The starting design is a 125-residue nanobody with no reliably modelled position on its target, an excisionase family DNA binding domain-containing protein from Bacillota. All complexes described here are computed, and the binding outcomes drawn from them are predictions rather than measurements.

The target sequence is: MAEQTQVEIKDKFCLTIDEASAYFNIGEKKLSRIVTDNIDTGFIIQNGVKFLIKRKQFETFLENLTAI

The starting nanobody is: QLQLQESGPGLVKPSETLSLTCTVSGGDIDLIIFYYGWIRQPPGKGLEWIGHIYFLGNAEYNPSLENRVTISVDTSKNQFSLKLSSVTAADTAVYYCARGRSSGYSDDEYYFDYRGQGTLVTVSS

Co-folded model of the target and the binder:
Amino acid sequence: MAEQTQVEIKDKFCLTIDEASAYFNIGEKKLSRIVTDNIDTGFIIQNGVKFLIKRKQFETFLENLTAI
Amino acid sequence: QLQLQESGPGLVKPSETLSLTCTVSGGDIDLIIFYYGWIRQPPGKGLEWIGHIYFLGNAEYNPSLENRVTISVDTSKNQFSLKLSSVTAADTAVYYCARGRSSGYSDDEYYFDYRGQGTLVTVSS
């Protein structure tokens, strides 16, 4: 029997698009475009067909913005 | 509303290339949260996954078909396509284009949450 450890979103290093949408209060379509426009920035990880967002690094990215 | 519509010839001669296009309306093909692909159902058989692609990433193909199949995306037309070369009668099937969500939790899902109505392609002389 394998036990799954559930980590809360606020404690995760990487978030899926769904999780980041909820955590940052940014719609999935807009978040997808932010990821696309910043694919070579250090807060995106591509895992096959999935994309992950480094939570703390994306927080830093957003701290310098007044519009998205 | 999201709609996926297959188009292309319904009759293909043996040894030629089957070519289909899927037009996506009511949704944007250039969002990384989605990937798009093709499945088929030969007469009297179950569904067979052909492959999928998303607009920034590589395509993945069914190993049994990978040497004959290409999936492409044209974001300017909000379309993606299937080319299956060197067809035989075994490639006669209803072909469906489909969309899946890459933001899902499980990697094991056959992941397509929408598909078109399907188009019959017959391989015959």

Residues are numbered sequentially along each chain, not by an antibody convention. CDR1, CDR2 and CDR3 are the nanobody's three binding loops. Each variant is made from, and compared with, the best design so far, called the baseline.

Q: What happens on changing the binder's tyrosine 54 to glutamine in CDR2 and serine 102 to tyrosine in CDR3?

A: The pair is predicted to be tolerated, with no gain, so the baseline stays. This variant does settle into a defined position, with Gln54 against target Val49 and Phe51, and Tyr102 against target Thr16 and Lys50. Those contacts alone do not bring a better ranking.

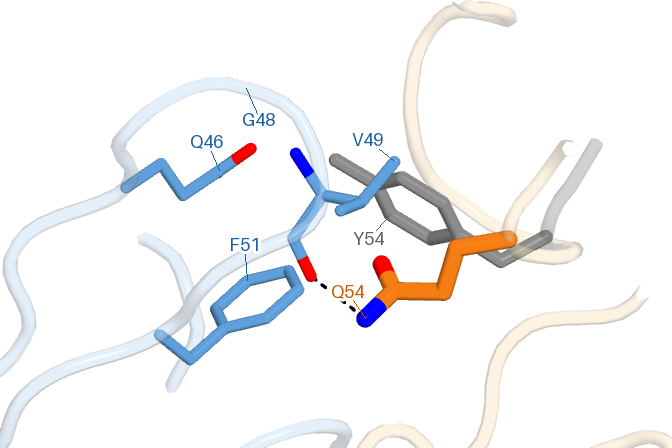
Tyrosine 54 to glutamine, with the old side chain in gray, the new one in orange, and target Gln46, Gly48, Val49 and Phe51 in blue. Dashes in these pictures mark polar contacts in a single prediction; the text follows the consensus of the predictions, so the two can differ.

Q: How does the binder fare with leucine 31 to glutamine in CDR1 and aspartate 107 to glycine in CDR3?

A: It ranks worse, and neither substitution is kept. One makes a hydrophobic side chain polar, while the other removes a charge and frees the backbone. Neither design has a dependable placement, so contacts cannot explain the loss.

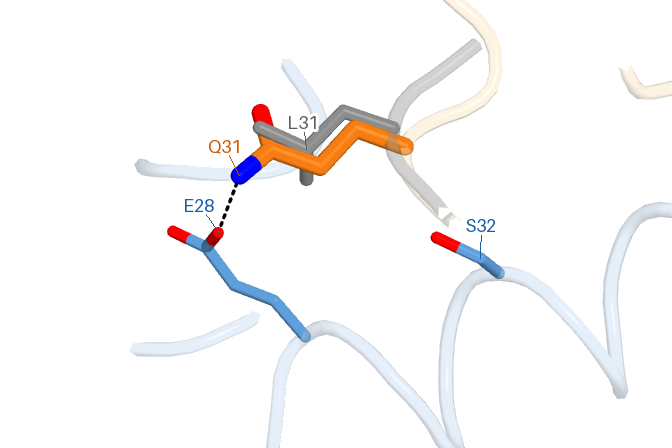
Leucine 31 to glutamine near target Glu28 and Ser32, with the old binder superimposed on the new pose.

Q: What comes of isoleucine 33 to leucine in CDR1 with serine 102 to threonine in CDR3?

A: The result is a predicted gain, and this variant becomes the baseline. The binder now has a defined position, with Leu33 resting against Ile17, Glu28 and Ser32 on the target's helices and Thr102 meeting Val49 in a target loop. Leucine branches farther from the backbone than isoleucine, which may fit the helical surface better, and threonine adds a methyl group suited to a valine neighbour. Either or both could be responsible.

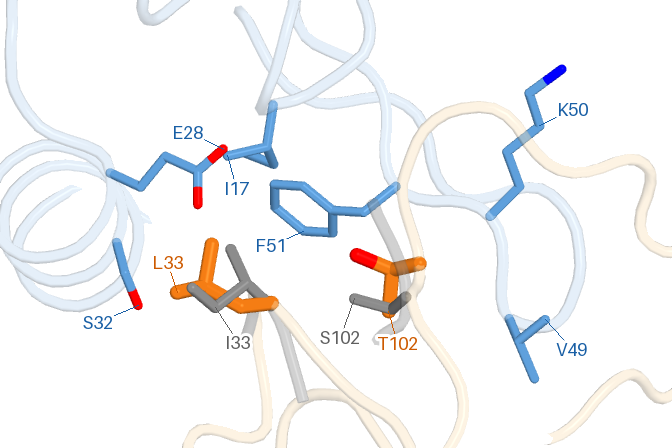
Isoleucine 33 to leucine and serine 102 to threonine, with target Ile17, Glu28, Ser32, Val49, Lys50 and Phe51.

Q: What does leucine 33 to tyrosine do in CDR1?

A: It ranks about level with the baseline, so Leu33 remains. Tyr33 still touches target Glu28 and Ser32 but exchanges Ile17 for Lys29. Elsewhere, binder Leu31 reaches target Lys29, binder Leu56 meets target Phe51, and the hydrogen bond to target Ser32 passes from binder Asp30 to the backbone of Ile32. Binder Phe55 loses target Ile39 and Gln46. These gains and losses appear to cancel.

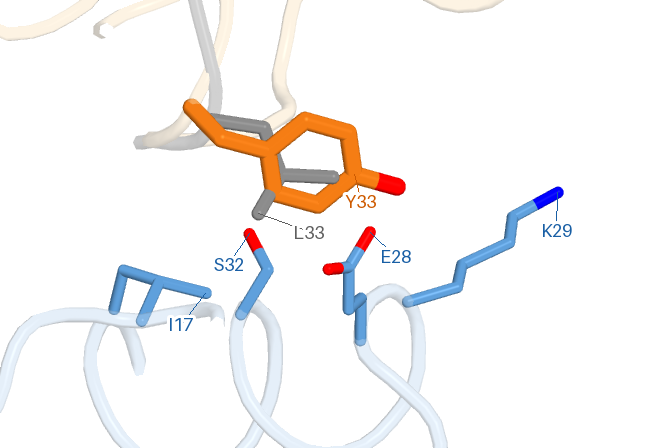
Leucine 33 to tyrosine beside target Ile17, Glu28, Lys29 and Ser32.

Q: What follows from isoleucine 32 to tryptophan in CDR1 and phenylalanine 55 to leucine in CDR2?

A: A large predicted loss follows, and the baseline stands. There, Ile32 nestles against target Ser32, Val35 and Phe51, while Phe55 lies against target Ile39, Gln46 and Phe51. The variant cannot be placed reliably. Tryptophan may crowd this largely hydrophobic patch, and leucine may cover it less fully than an aromatic ring, but the effects cannot be separated.

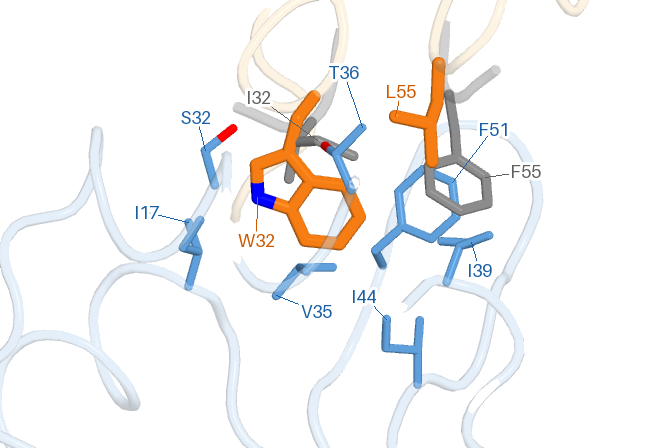
Isoleucine 32 to tryptophan and phenylalanine 55 to leucine, among target residues including Ser32, Val35, Ile39 and Phe51.

Q: How do isoleucine 32 to valine and leucine 33 to isoleucine affect CDR1?

A: Together they are predicted to diminish binding and are dropped. The baseline's Ile32 and Leu33 span the target surface from Ile17 and Glu28 to Val35 and Phe51, whereas the variant has no settled position. Both new residues are hydrophobic, which suggests that length and branching matter here too.

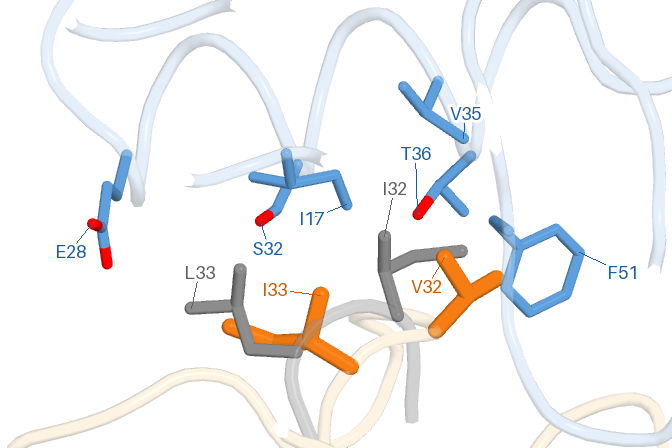
Isoleucine 32 to valine and leucine 33 to isoleucine, facing target Ile17, Glu28, Ser32, Val35, Thr36 and Phe51.

Q: What about isoleucine 32 to serine in CDR1 with tyrosine 105 to glutamate in CDR3?

A: This variant is predicted to bind worse and is set aside. Its placement is uncertain. Small, polar serine probably cannot replace isoleucine against target Val35 and Phe51. Binder Tyr105 only grazes target Lys50 in the baseline, and any attraction between that lysine and the new glutamate does not rescue the pair.

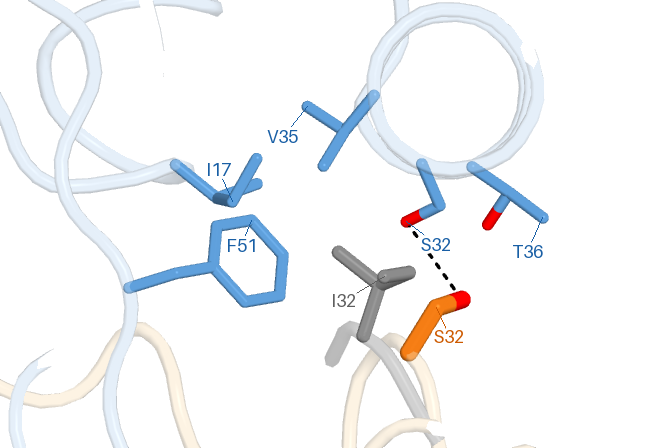
Isoleucine 32 to serine, with target Ile17, Ser32, Val35, Thr36 and Phe51.

Q: What is the effect of aspartate 30 to leucine in CDR1?

A: It is predicted to be damaging, so Asp30 stays. The binder's aspartate forms a hydrogen bond with target Ser32, which a leucine side chain cannot do. The variant loses its defined position, suggesting that this polar contact helps to hold CDR1 against the helix.

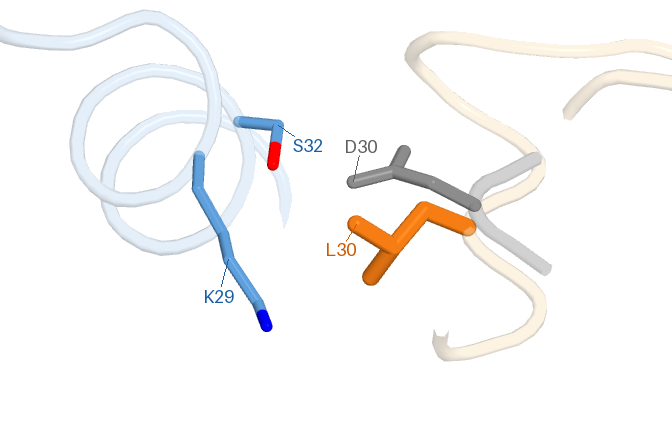
Aspartate 30 to leucine near target Lys29 and Ser32.

Q: And aspartate 30 to threonine?

A: This also ranks worse and is not kept, again with no dependable placement. Threonine can form hydrogen bonds, but it is uncharged and has a shorter reach. Polarity alone seems insufficient, and the contact with target Ser32 may depend on aspartate's geometry or charge.

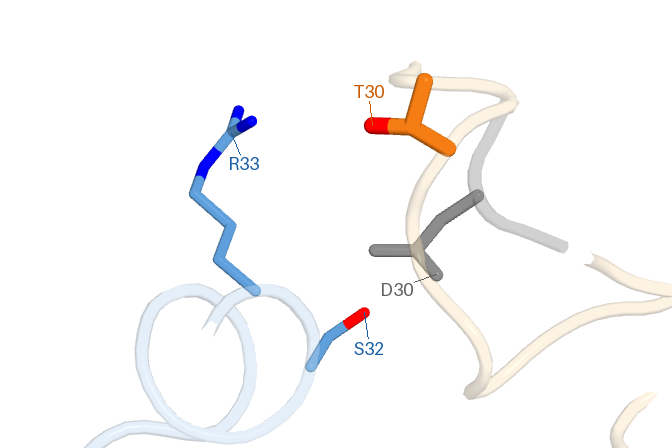
Aspartate 30 to threonine near target Ser32 and Arg33.

Q: What results from asparagine 58 to serine in CDR2 and serine 103 to isoleucine in CDR3?

A: The pair brings a predicted loss, leaving the baseline unchanged. Binder Asn58 only brushes target Gln46, but binder Ser103 sits against target Asp18 and hydrogen bonds to it. The variant has no clear binding position. Putting a hydrophobic group beside that carboxylate is a plausible cause, although the substitution at 58 may contribute.

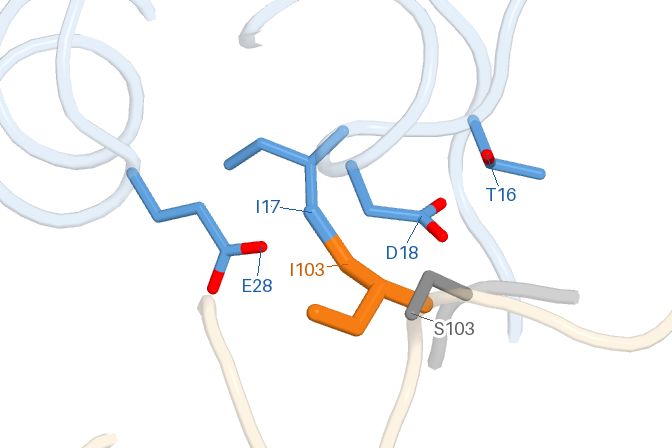
Serine 103 to isoleucine, with target Thr16, Ile17, Asp18 and Glu28.

Q: How does the design respond to isoleucine 32 to methionine in CDR1 and arginine 101 to lysine in CDR3?

A: It is predicted to bind worse, and the baseline holds. Before the change, Ile32 contacts target Ser32, Val35 and Phe51, and Arg101 forms salt bridges with target Asp18 and Glu28. Afterwards the complex is too uncertain to read. Flexible methionine may fit less snugly, and lysine keeps the charge in a different shape, but this variant cannot assign the loss to either.

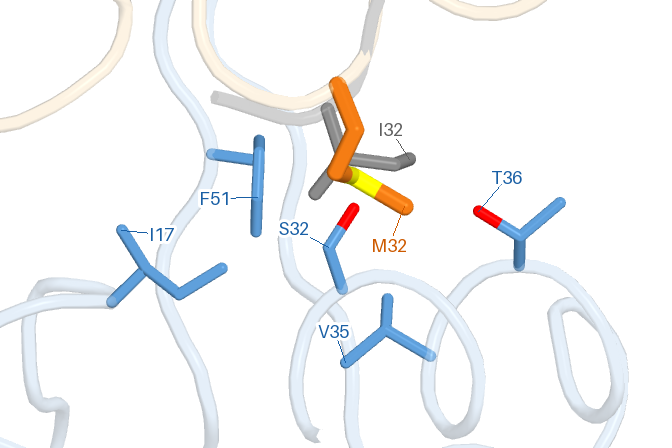
Isoleucine 32 to methionine among target Ile17, Ser32, Val35, Thr36 and Phe51.

Q: What happens in CDR3 with arginine 101 to proline and threonine 102 to proline?

A: The variant ranks worse and is discarded. It gives up the charge that pairs with target Asp18 and Glu28 and the threonine that touches target Val49, and no reliable placement emerges. Adjacent prolines also restrict the backbone, which may distort the loop.

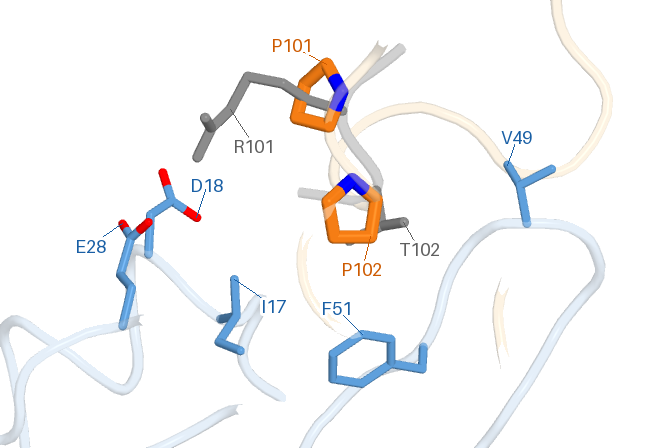
Arginine 101 to proline and threonine 102 to proline, with target Ile17, Asp18, Glu28, Val49 and Phe51.

Q: What does serine 103 to proline do in the same loop?

A: On its own it is predicted to diminish binding, so Ser103 is retained. Serine hydrogen bonds to target Asp18, whereas proline has neither a hydroxyl nor a backbone NH to donate. That lack, or a stiffer loop, could explain why the variant no longer settles on the target.

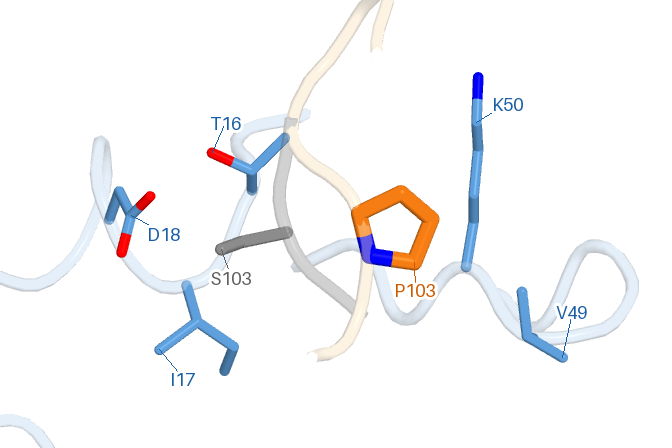
Serine 103 to proline, with target Thr16, Ile17, Asp18, Val49 and Lys50.

Q: What comes of leucine 56 to arginine in CDR2 with arginine 101 to lysine in CDR3?

A: The pair is predicted to be advantageous, and both substitutions enter the baseline. The contacts do not explain why. Arg56, like the leucine before it, only skims target Ile39, and Lys101 has no consistent partner where arginine bridged target Asp18 and Glu28. Since Lys101 appears in both a loss and a gain, the accompanying substitution seems to matter.

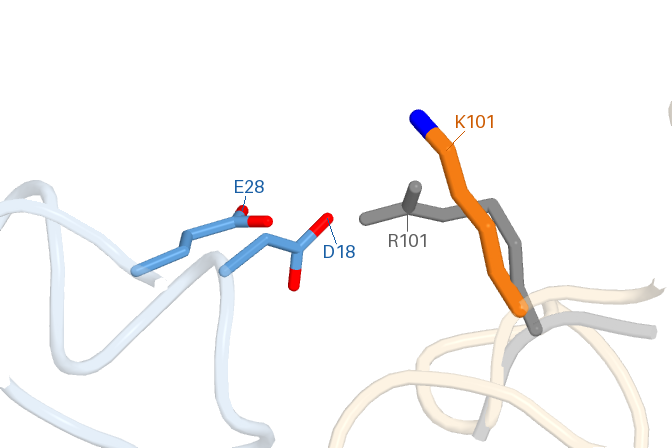
Arginine 101 to lysine beside target Asp18 and Glu28.

Q: How does tyrosine 54 to threonine in CDR2 fare?

A: It gives a predicted loss and is not carried forward. Tyr54 covers target Gly48 and Val49, while the smaller threonine reaches only Val49, and the binder shifts. Its Leu31 meets target Arg33, and its Ile32 trades target Ile17 for Ile39 and a backbone hydrogen bond to target Thr36. Binder Asp30 loses its bond to target Ser32, and binder Leu33 leaves target Glu28. A side chain with more reach at 54 may help keep CDR1 aligned.

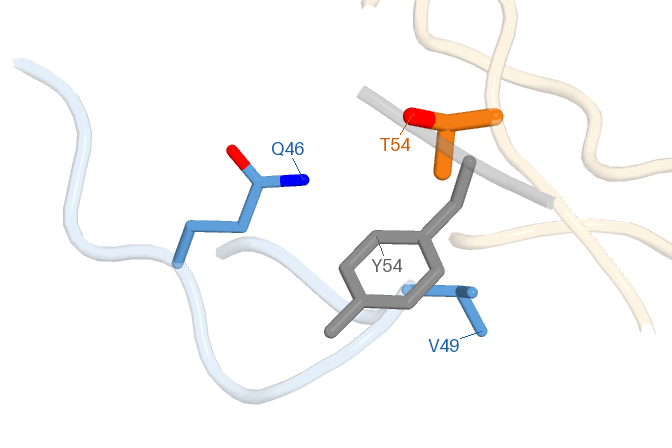
Tyrosine 54 to threonine near target Gln46 and Val49, with the old binder superimposed on the new pose.

Q: What is the effect of threonine 102 to isoleucine in CDR3?

A: The variant ranks worse, so Thr102 stays. Isoleucine keeps the contact with target Val49 and adds Lys50, and binder Lys101 gains a salt bridge to target Glu28. However, binder Tyr35 and His52 both lose target Val49, and binder Ser103 no longer presses against target Asp18. The larger side chain may improve its own contacts at its neighbours' expense.

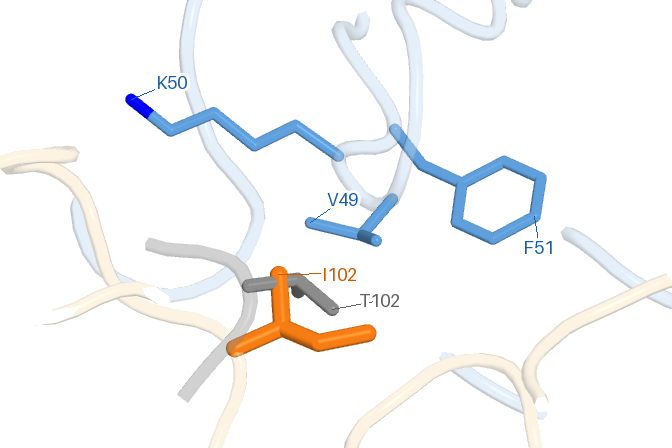
Threonine 102 to isoleucine beside target Val49, Lys50 and Phe51.

Q: What follows from glycine 104 to tyrosine in CDR3?

A: It is predicted to boost binding greatly and joins the baseline. Glycine makes only glancing contact with target Lys50, whereas Tyr104 lies against target Asp18 and hydrogen bonds to it. Binder Lys101 now forms salt bridges with target Asp18 and Glu28, and binder Ser103 bonds to the backbone of that aspartate. Binder Ile32 loses target Ile17, and binder His52 loses target Val49. Replacing flexible glycine with a polar aromatic residue plausibly organizes the loop around the acidic patch, outweighing those losses.

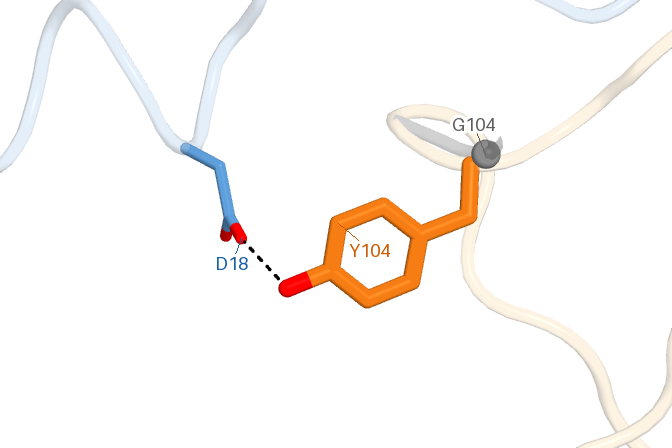
Glycine 104 to tyrosine beside target Asp18.

Q: What about isoleucine 32 to serine in CDR1 with phenylalanine 55 to methionine in CDR2?

A: This variant is predicted to bind far worse, and the baseline is kept. Binder Ile32 and Phe55 both lean on target Phe51, with the first also reaching target Ser32 and Val35 and the second target Ile39. With both replaced, the binder has no trustworthy position, probably because it covers this hydrophobic patch poorly. Each substitution's share is unknown.

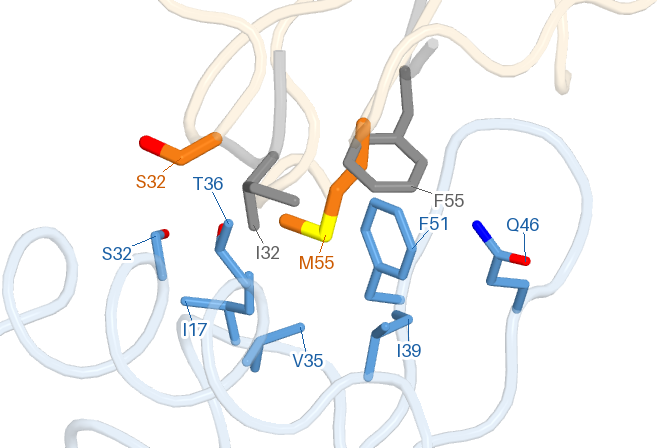
Isoleucine 32 to serine and phenylalanine 55 to methionine, among target residues including Ser32, Val35, Ile39 and Phe51.

The best design overall carries isoleucine 33 to leucine, leucine 56 to arginine, arginine 101 to lysine, serine 102 to threonine and glycine 104 to tyrosine. It ranks far better than the start, although its interface is modelled with only moderate confidence.

Its sequence is: QLQLQESGPGLVKPSETLSLTCTVSGGDIDLILFYYGWIRQPPGKGLEWIGHIYFRGNAEYNPSLENRVTISVDTSKNQFSLKLSSVTAADTAVYYCARGKTSYYSDDEYYFDYRGQGTLVTVSS

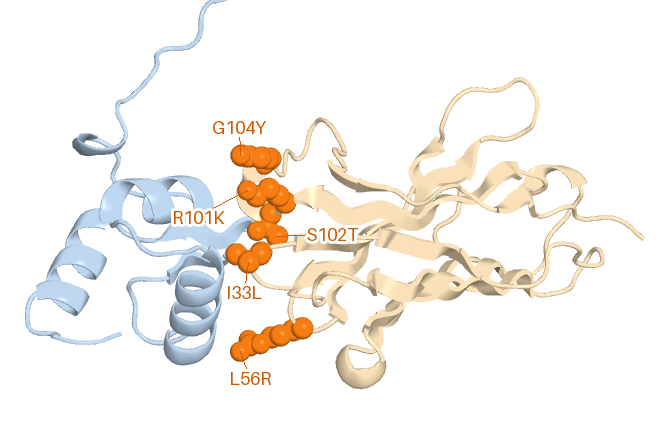
The whole final complex, with the target in pale blue, the binder in pale orange and the side chains that differ from the start as orange spheres.

Against this target, the predictions favor a binder that combines a close hydrophobic fit with polar contacts to the acidic patch. Target Asp18 and Glu28 are best served by a positive side chain at binder position 101 and hydrogen bond donors at 103 and 104, with Tyr104 the clearest single gain. On the patch around target Val35, Ile39 and Phe51, the models favor a branched isoleucine at binder position 32 and an aromatic phenylalanine at 55. Every variant replacing either ranks worse, though none changes them alone.

Along the target's helices, the favored binder has Asp30 to hydrogen bond with target Ser32, and leucine at 33, where tyrosine is tolerated. It surrounds target Val49 with its own Tyr35, Tyr54, Tyr105 and a compact Thr102. The predictions argue against replacing binder Asp30 with leucine or threonine, shrinking Tyr54 to threonine, enlarging Thr102 to isoleucine, or putting prolines into the stretch from 101 to 103. The largest predicted losses come from replacing binder Ile32 and Phe55 together.